Minibinder recognition of a FeoA-like domain from Helicobacter fennelliae

An arginine projects from a strand of the target, the ferrous iron transporter FeoA-like domain-containing protein of Helicobacter fennelliae. In the starting design, a 63-residue minibinder, it meets two glutamates and a tyrosine. All structures and outcomes here are computed predictions, untested by experiment.

Target sequence: MQTPNTKNTALITLDKCKKNHRYTIASIAIPNESLRERFISMGITKGADFTLLYTSLKNLTYSIQINCSQIALRKNEAKLINVVEKLCPNTIKSSHK

Starting binder: SDSIIEEYIREAKELLKEMAEEEPYLNVDEVEVYVEDNKLVFIIPSKGKYKKPIKIYMLLPNN

Predicted structure:
């Protein structure tokens, strides 16, 4: 029974990401042009890959690794960023042991 | 306007405390903060033999 379909991975917002998992930005809910330009200046664009590194204890701030840079996002910014987890095909390690 | 920037820095420092729990070589009490290219920049130095500081960028607050 193979259901190896990564397309079934639901879109989530960045504030719901798992630490040390990789994601691709699928879309960004831009409320205004000023925020869009600032996101772009930090490399936060559709199609960019990132890893969630750390979150604050209250989940108010999120640290991501993107384009060789570490960026801290506030929760209200992270909620604007829709992502899909980047699952590696065939990384189930059939060669375990 | 300065109080908004201080709030952003305070929130970022909460993140740094979590980093320090996993990365004890980071000296988060000595973080340097400055503005560059319309971004907040945080430089977290390393303790002792750990050599590479960590740089984190954060969006500047809007007015």
């Amino acid at each position: 029974m193979q259901t190896p379909n990564t397309k079934n991975t639901a879109l989530i917002t960045l504030d719901k990401c798992k630490k040390n998992h990789r994601y691709t930005i699928a879309s960004i809910a831009i409320p205004n042009e000023s925020l869009r330009e600032r996101f772009i200046s930090m490399g936060i664009t559709k199609g960019a890959d990132f890893t969630l590194l750390y979150t604050s204890l209250k989940n108010l701030t999120y640290s991501i690794q993107i384009n060789c840079s570490q960026i801290a996002l506030r929760k209200n910014e992270a909620k604007l960023i829709n992502v899909v987890e980047k699952l590696c095909p065939n990384t189930i390690k059939s060669s375990h042991k | 306007s300065d109080s908004i920037i201080e709030e952003y820095i305070r929130e970022a420092k909460e993140l740094l405390k979590e980093m320090a729990e996993e990365e004890p070589y980071l000296n988060v009490d000595e973080v340097e903060v400055y503005v560059e290219d319309n971004k907040l920049v945080f430089i977290i130095p390393s303790k002792g033999k750990y050599k590479k500081p960590i740089k984190i960028y954060m969006l500047l607050p809007n007015n």

The binder lays its first helix across the target's sheet, from Arg74 to Tyr54, and pairs its third strand with target Gln70 and Ala72. Nearby, a target helix presents Arg38, Phe39 and Met42. Each mutant is made from, and compared with, the current lead, initially the starting design.

1. E11D+M19S+E22A alters the binder's helix, where Glu11 pairs with target Arg74, Met19 and Glu22 lie against target Tyr54, and Glu22 also pairs with target Lys19. Predicted affinity decreases. Asp11 keeps its salt bridge and both smaller neighbors still reach the tyrosine, but alanine cannot pair with the lysine, a plausible part of the cost.

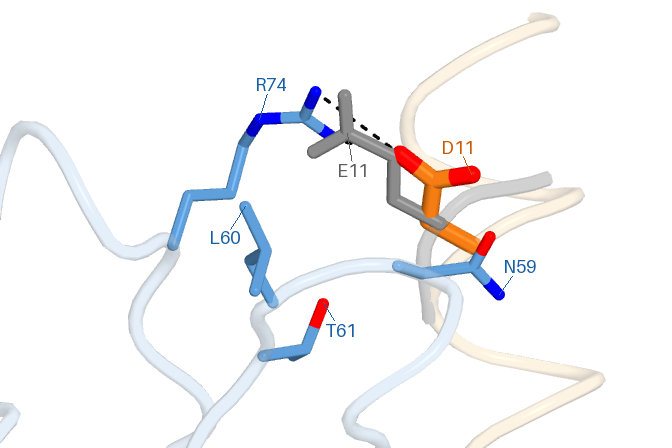
E11D beside target Asn59, Thr61 and Arg74, with the old side chain gray, the new one orange and target residues blue. In every panel, a dashed line is a polar contact in that particular model; the text follows the consensus of the predictions, so the two can differ.

2. In A12H+E18V+I56W, the outgoing Ala12 grazes target Thr61, Glu18 rests on target Ser56 and Leu57, and Ile56 covers target Gln70, Ile71 and Ala72. The combination is computed to be strongly unfavorable. Binder Trp56 hydrogen-bonds to Gln70 but misses Ile71, and binder Glu7 and Met58 lose target Arg74. The larger histidine and tryptophan may shift the binder on the sheet.

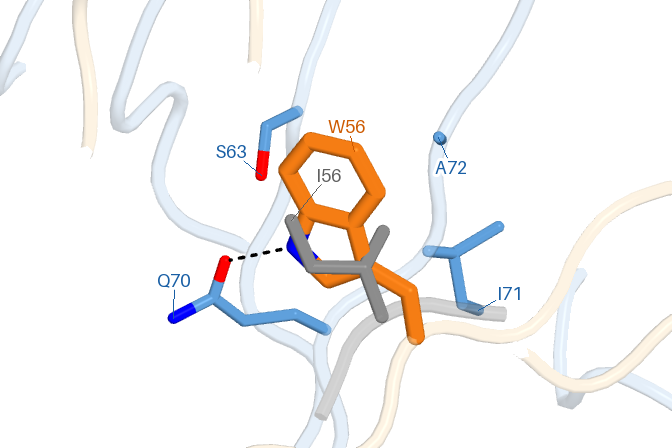
I56W with target Ser63, Gln70, Ile71 and Ala72.

3. E11D+E18D+M19K replaces binder residues that contact target Arg74, Ser56 and Leu57, and Tyr54, respectively. It is predicted to diminish binding greatly. Each replacement still reaches its partners, yet binder Tyr8 loses its hydrogen bond to target Arg74 and binder Leu15 leaves target Ser63. Shorter acids may hold the helix in a poorer position.

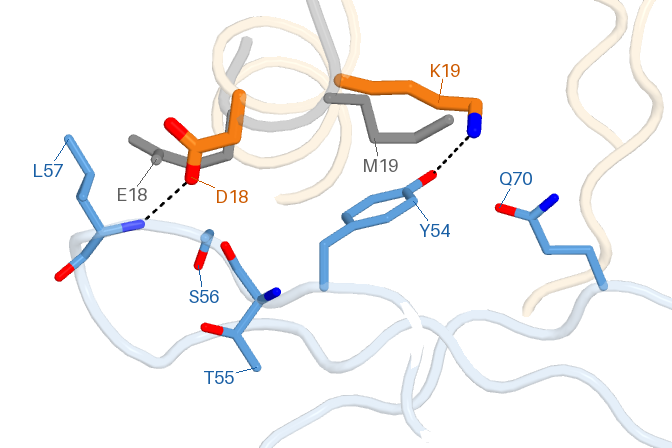
E18D and M19K near target Tyr54, Ser56 and Leu57.

4. E7Q+L15E+P61L changes Glu7, a salt-bridge partner of target Arg74; Leu15, seated among target Tyr54, Thr55, Thr61 and Ser63; and Pro61, which has no regular partner. Predicted affinity falls steeply, and the complex has no reliable arrangement. Burying a carboxylate in place of leucine is probably costly, as is neutralizing the arginine's partner.

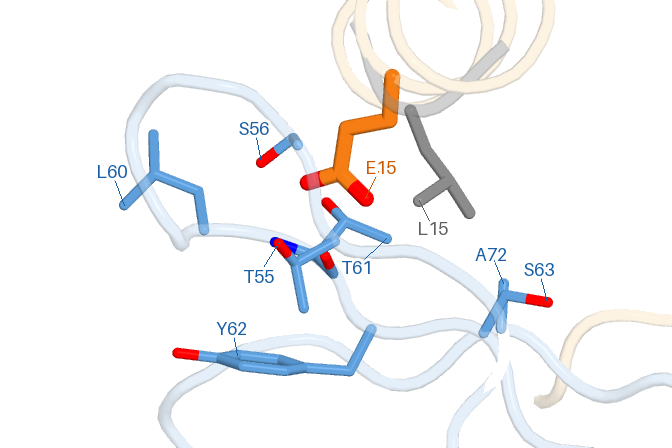
L15E, laid onto the earlier design's pose, among target Thr55, Thr61 and Ser63.

5. Y8M+E11I+M58Y+L60M exchanges Tyr8, Glu11 and Met58, all touching target Arg74, and Leu60, whose backbone bonds to target Arg38. The set is computed to be highly unfavorable, leaving the binder's placement uncertain. Methionine and isoleucine cannot reproduce the hydrogen bond and salt bridge to Arg74, which may explain the loss.

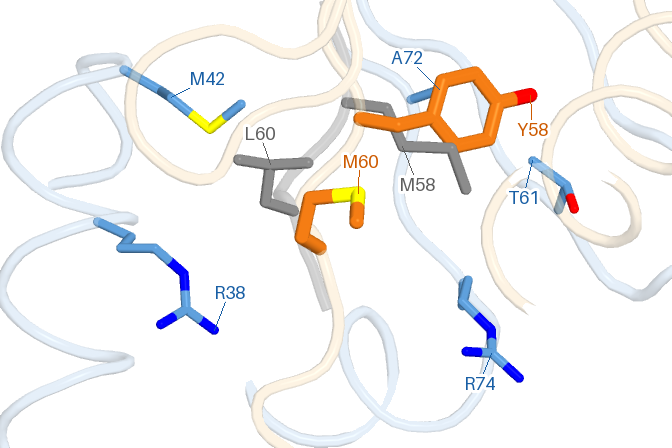
M58Y and L60M with target Arg38, Met42, Ala72 and Arg74.

6. E22S+I56P+L59Q substitutes Glu22, which meets target Lys19 and Tyr54; Ile56, over target Gln70 to Ala72; and Leu59, against target Arg38, Phe39, Met42 and Glu77. A large decrease in affinity is predicted, with no dependable binding mode. Proline could distort the pairing strand, while glutamine brings a polar amide to a largely hydrophobic patch.

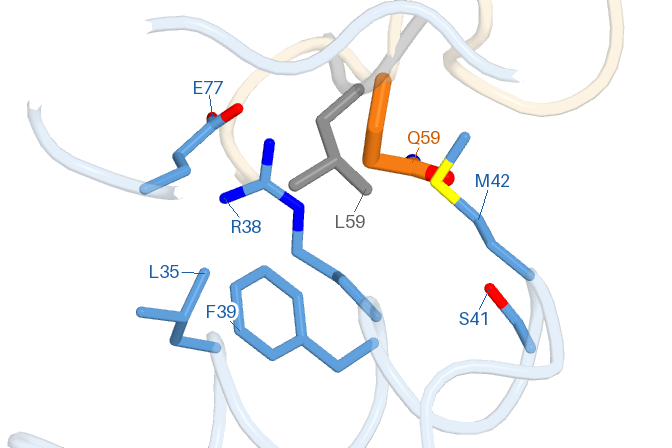
L59Q, superimposed on the earlier design's pose, near target Arg38, Phe39 and Met42.

7. M19R+E23P+L60I involves Met19 and Glu23, which respectively touch and hydrogen-bond to target Tyr54, and Leu60, backbone-bonded to target Arg38. The mutant is predicted to diminish binding sharply. Binder Arg19 gains a bond to target Gln70, but Pro23 only brushes the tyrosine, and binder Glu7 parts from target Arg74. Losing these polar anchors may loosen the helix at both ends.

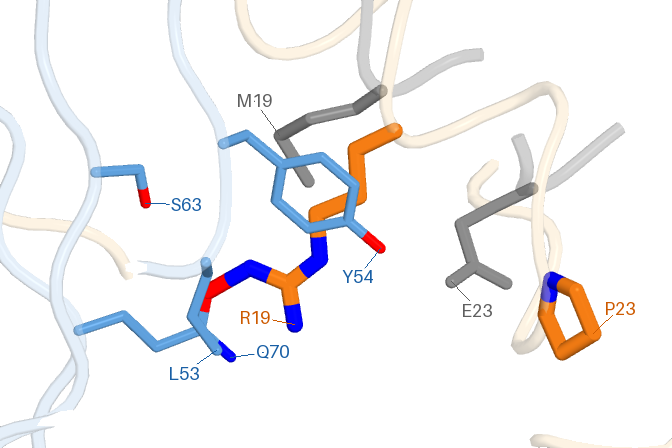
M19R and E23P beside target Tyr54 and Gln70.

8. E32K+N38G+L60A changes Glu32 and Asn38, neither in steady contact with the target, and Leu60, which holds target Arg38 through its backbone. The combination is computed to be favorable and becomes the current lead. Binder Ala60 preserves that bond, and binder Gly38 adds a backbone bond to the same arginine. Glycine's flexibility may let the loop approach, although no change is tested alone.

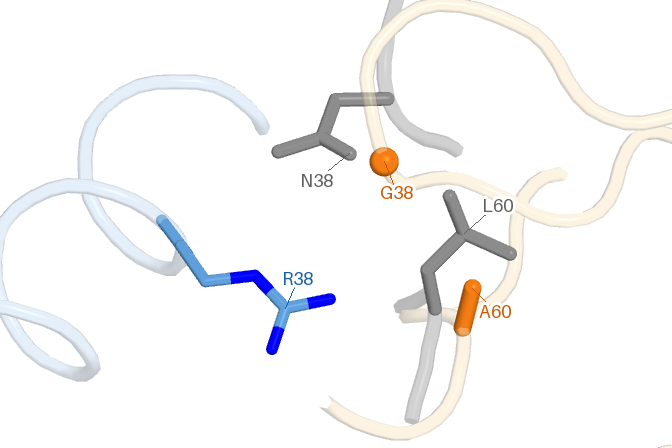
L60A and N38G around target Arg38.

9. E18K+G38Y+K39A replaces Glu18, against target Ser56 and Leu57; Gly38, bonded to target Arg38; and Lys39, against target Met42. Predicted affinity decreases. Binder Lys18 loses the leucine, Ala39 scarcely reaches the methionine, and Tyr38 skims the target helix without the backbone bond. This fits the idea that glycine helps the loop meet the arginine.

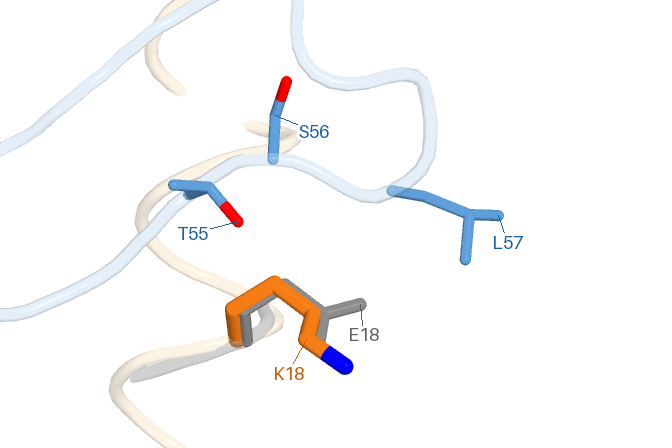
E18K next to target Thr55, Ser56 and Leu57.

10. E7L+L15A+E23D alters Glu7 and Glu23, polar partners of target Arg74 and Tyr54 respectively, and Leu15, which rests on the sheet between them. Binding is predicted to diminish greatly. Binder Leu7 and Asp23 make no lasting contact, and Ala15 retains only target Thr61. Alanine probably underfills the site, and aspartate seems too short to reach the tyrosine.

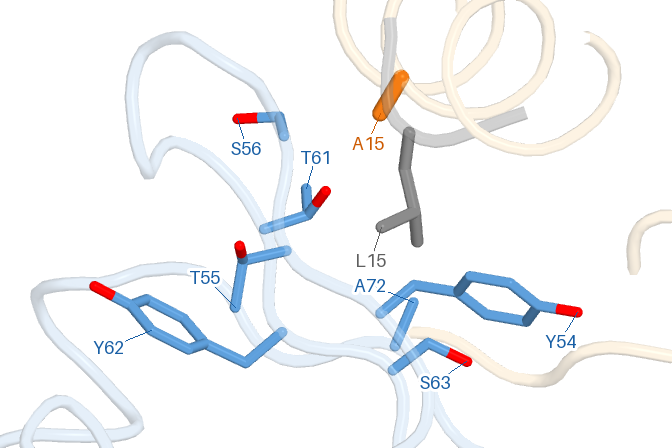
L15A amid target Tyr54, Thr55, Thr61 and Ser63.

11. E11R+I56V+M58F exchanges Glu11, paired with target Arg74; Ile56, on target Gln70 and Ala72; and Met58, on target Ala72 and Arg74. Predicted affinity drops steeply, and no trustworthy complex emerges. The charge reversal likely repels Arg74, and a rigid ring may fit poorly where flexible methionine lies.

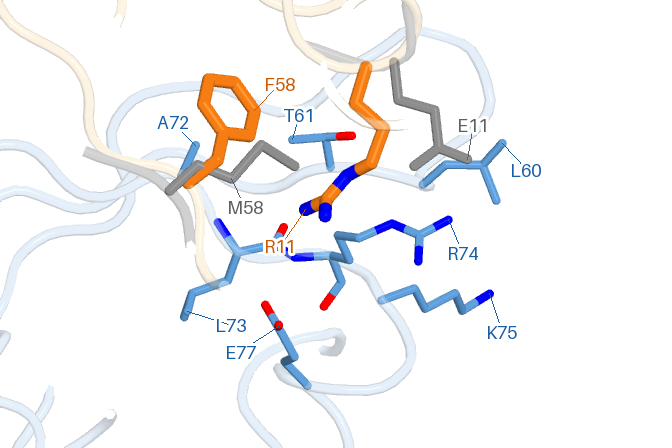
E11R and M58F, placed on the earlier design's pose, with target Thr61, Ala72 and Arg74.

12. In E18L+M19A+N62T, the original Glu18 touches target Ser56 and Leu57, Met19 touches target Tyr54, and Asn62 hydrogen-bonds to target Arg38. The changes are computed to be very unfavorable. All the replacements make only glancing contact, and the bonds from binder Glu7 to target Arg74 and binder Glu23 to target Tyr54 disappear. Thinner packing around the tyrosine may unseat the helix.

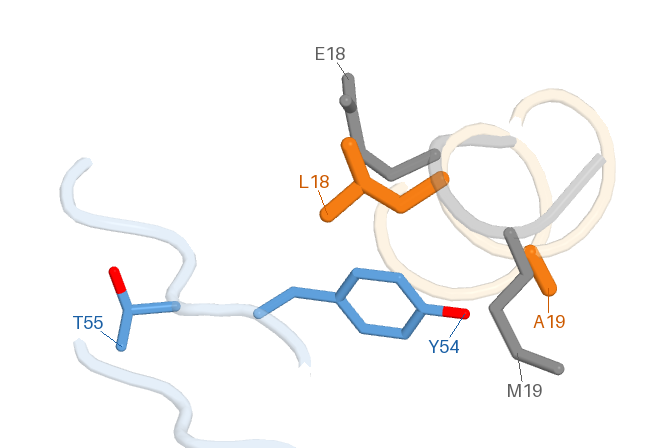
E18L and M19A near target Tyr54 and Thr55, with the old binder laid onto the new pose.

13. Y8W+E23L+I56V+Y57D changes Tyr8 and Glu23, hydrogen-bonded to target Arg74 and Tyr54 respectively, and Ile56 and Tyr57, which run alongside target Gln70 to Ala72. The mutant is predicted to diminish binding severely. Binder Trp8 disengages, Leu23 touches the tyrosine without bonding, and Val56 keeps only Gln70. Binder Asp57 maintains the backbone pairing, suggesting that pairing cannot compensate for lost side-chain contacts.

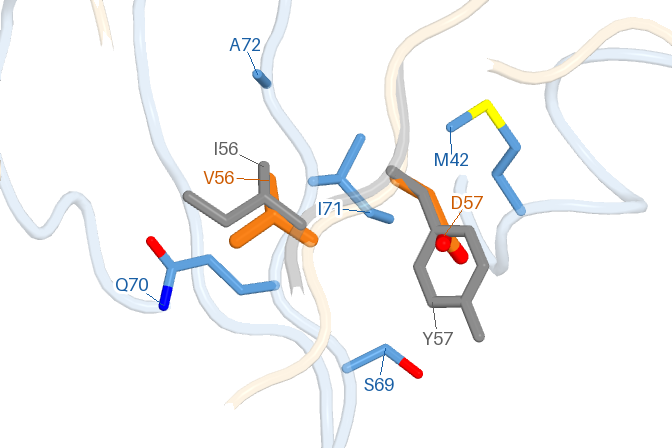
Y57D and I56V along target Ser69, Gln70, Ile71 and Ala72.

14. I4E+K39I+K52P+L59A replaces Ile4 and Lys52, both without regular target partners; Lys39, on target Met42; and Leu59, on target Arg38, Phe39 and Met42. Predicted affinity increases, and this mutant becomes the current lead. Binder Ile39 lies against the arginine and methionine, while Ala59 keeps only the phenylalanine. Isoleucine may take over surface the leucine vacates, though the changes outside the interface could also contribute.

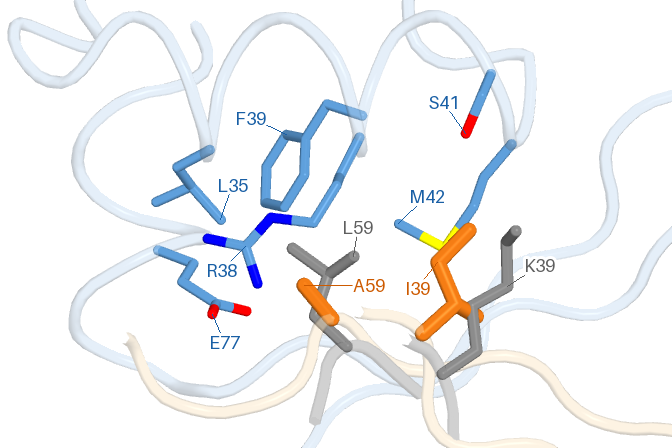
L59A and K39I facing target Arg38, Phe39 and Met42.

15. L16I+E21K+G48D changes binder Leu16, Glu21 and Gly48, none consistently touching the target. The set is predicted to boost binding and is carried forward as the current lead. Binder Lys21 just reaches target Leu57, and binder Leu15 now also meets target Ser56. These small differences do not clearly explain the gain.

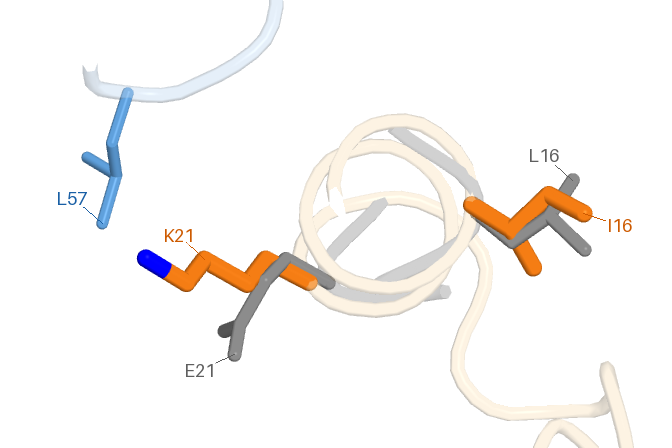
E21K and L16I with target Leu57.

16. E11D+L15F+N62K alters Glu11, paired with target Arg74; Leu15, nestled among target residues including Tyr54, Thr61 and Ala72; and Asn62, bonded to target Asn32 and Arg38. The result is computed to be unfavorable. Binder Asp11 keeps its salt bridge, but Phe15 misses Ala72, Lys62 forfeits the hydrogen bonds, and binder Glu7 and Tyr8 lose their bonds to Arg74. A flat ring may follow this surface less closely than branched leucine.

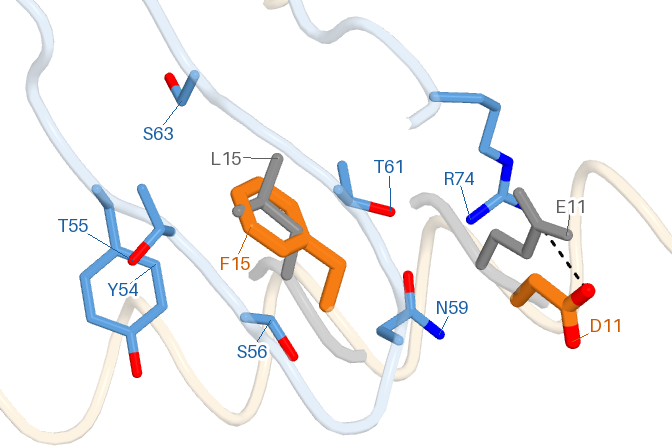
L15F and E11D with target Tyr54, Thr61, Ser63 and Arg74.

17. K21R+Y57F+A60G exchanges Lys21, grazing target Leu57; Tyr57, which lies on target Met42 and Ser69 while pairing with the target strand; and Ala60, backbone-bonded to target Arg38. Predicted affinity is essentially unchanged, so the current lead stays. Binder Arg21 makes no steady contact, while Phe57 and Gly60 reproduce their predecessors' interactions. The tyrosine hydroxyl and alanine methyl appear dispensable.

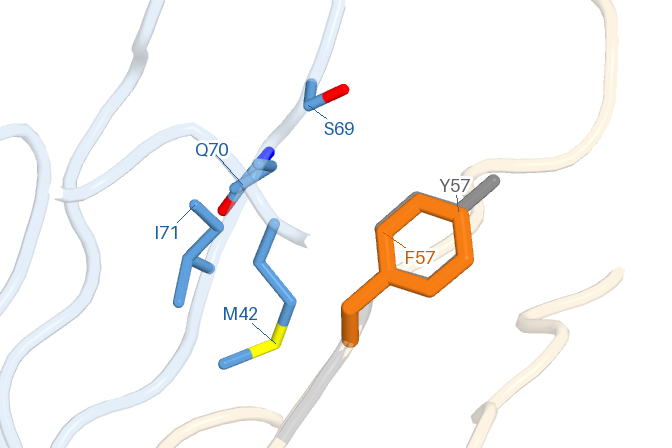
Y57F beside target Met42, Ser69, Gln70 and Ile71.

18. Y8L+E11Y+L15R+Y57F replaces Tyr8 and Glu11, both bonded to target Arg74; Leu15, seated on the target sheet; and Tyr57, against target Met42 and Ser69. Predicted affinity decreases drastically, and the binder cannot be placed with confidence. Because Y57F appears tolerated in mutant 17, the likelier causes are the arginine's lost partners and a charge forced into the leucine's seat.

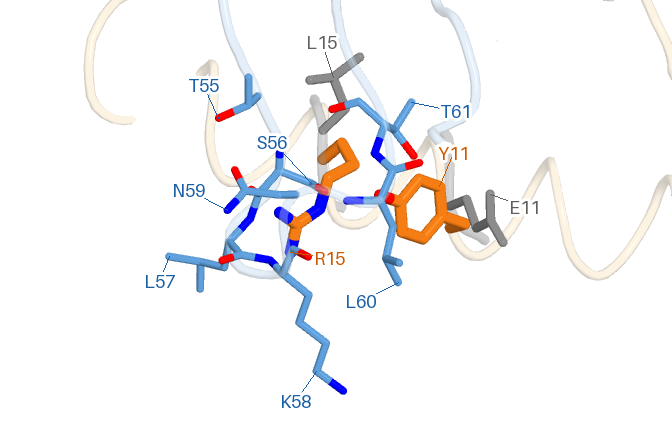
L15R and E11Y, overlaid on the earlier design's pose, near target Thr55, Ser56 and Thr61.

The best design is mutant 15, which also carries the changes of mutants 8 and 14. Its interface is modelled with confidence, and its predicted binding is far better than that of the starting design.

Final binder: SDSEIEEYIREAKELIKEMAKEEPYLNVDEVKVYVEDGILVFIIPSKDKYKPPIKIYMAAPNN

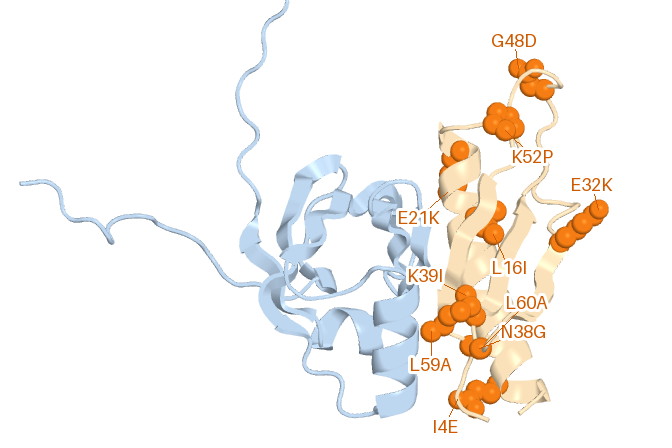
The whole final complex, with the target pale blue, the binder pale orange and side chains that differ from the start as orange spheres.

Because the changes come in groups, individual preferences remain inferences. On the binder's helix, the predictions favor glutamates at 7 and 11 and tyrosine at 8 around target Arg74, with leucine at 15 filling the space beside target Thr61. Binder Glu18 suits target Ser56 and Leu57, while binder Met19, Glu22 and Glu23 surround target Tyr54, with Glu22 also pairing with target Lys19.

Along the binder's third strand, they favor intact backbone pairing, isoleucine at 56, an aromatic ring at 57 and methionine at 58. Facing target Arg38, Phe39 and Met42, the preferred binder has glycine at 38, isoleucine at 39, alanine at 59, a small residue at 60 and hydrogen-bonding asparagine at 62. The predictions argue against removing or reversing the negative charge near target Arg74, shortening the helix's contact side chains, putting a charge at binder position 15, and placing proline at 56 or rings at 56 and 58.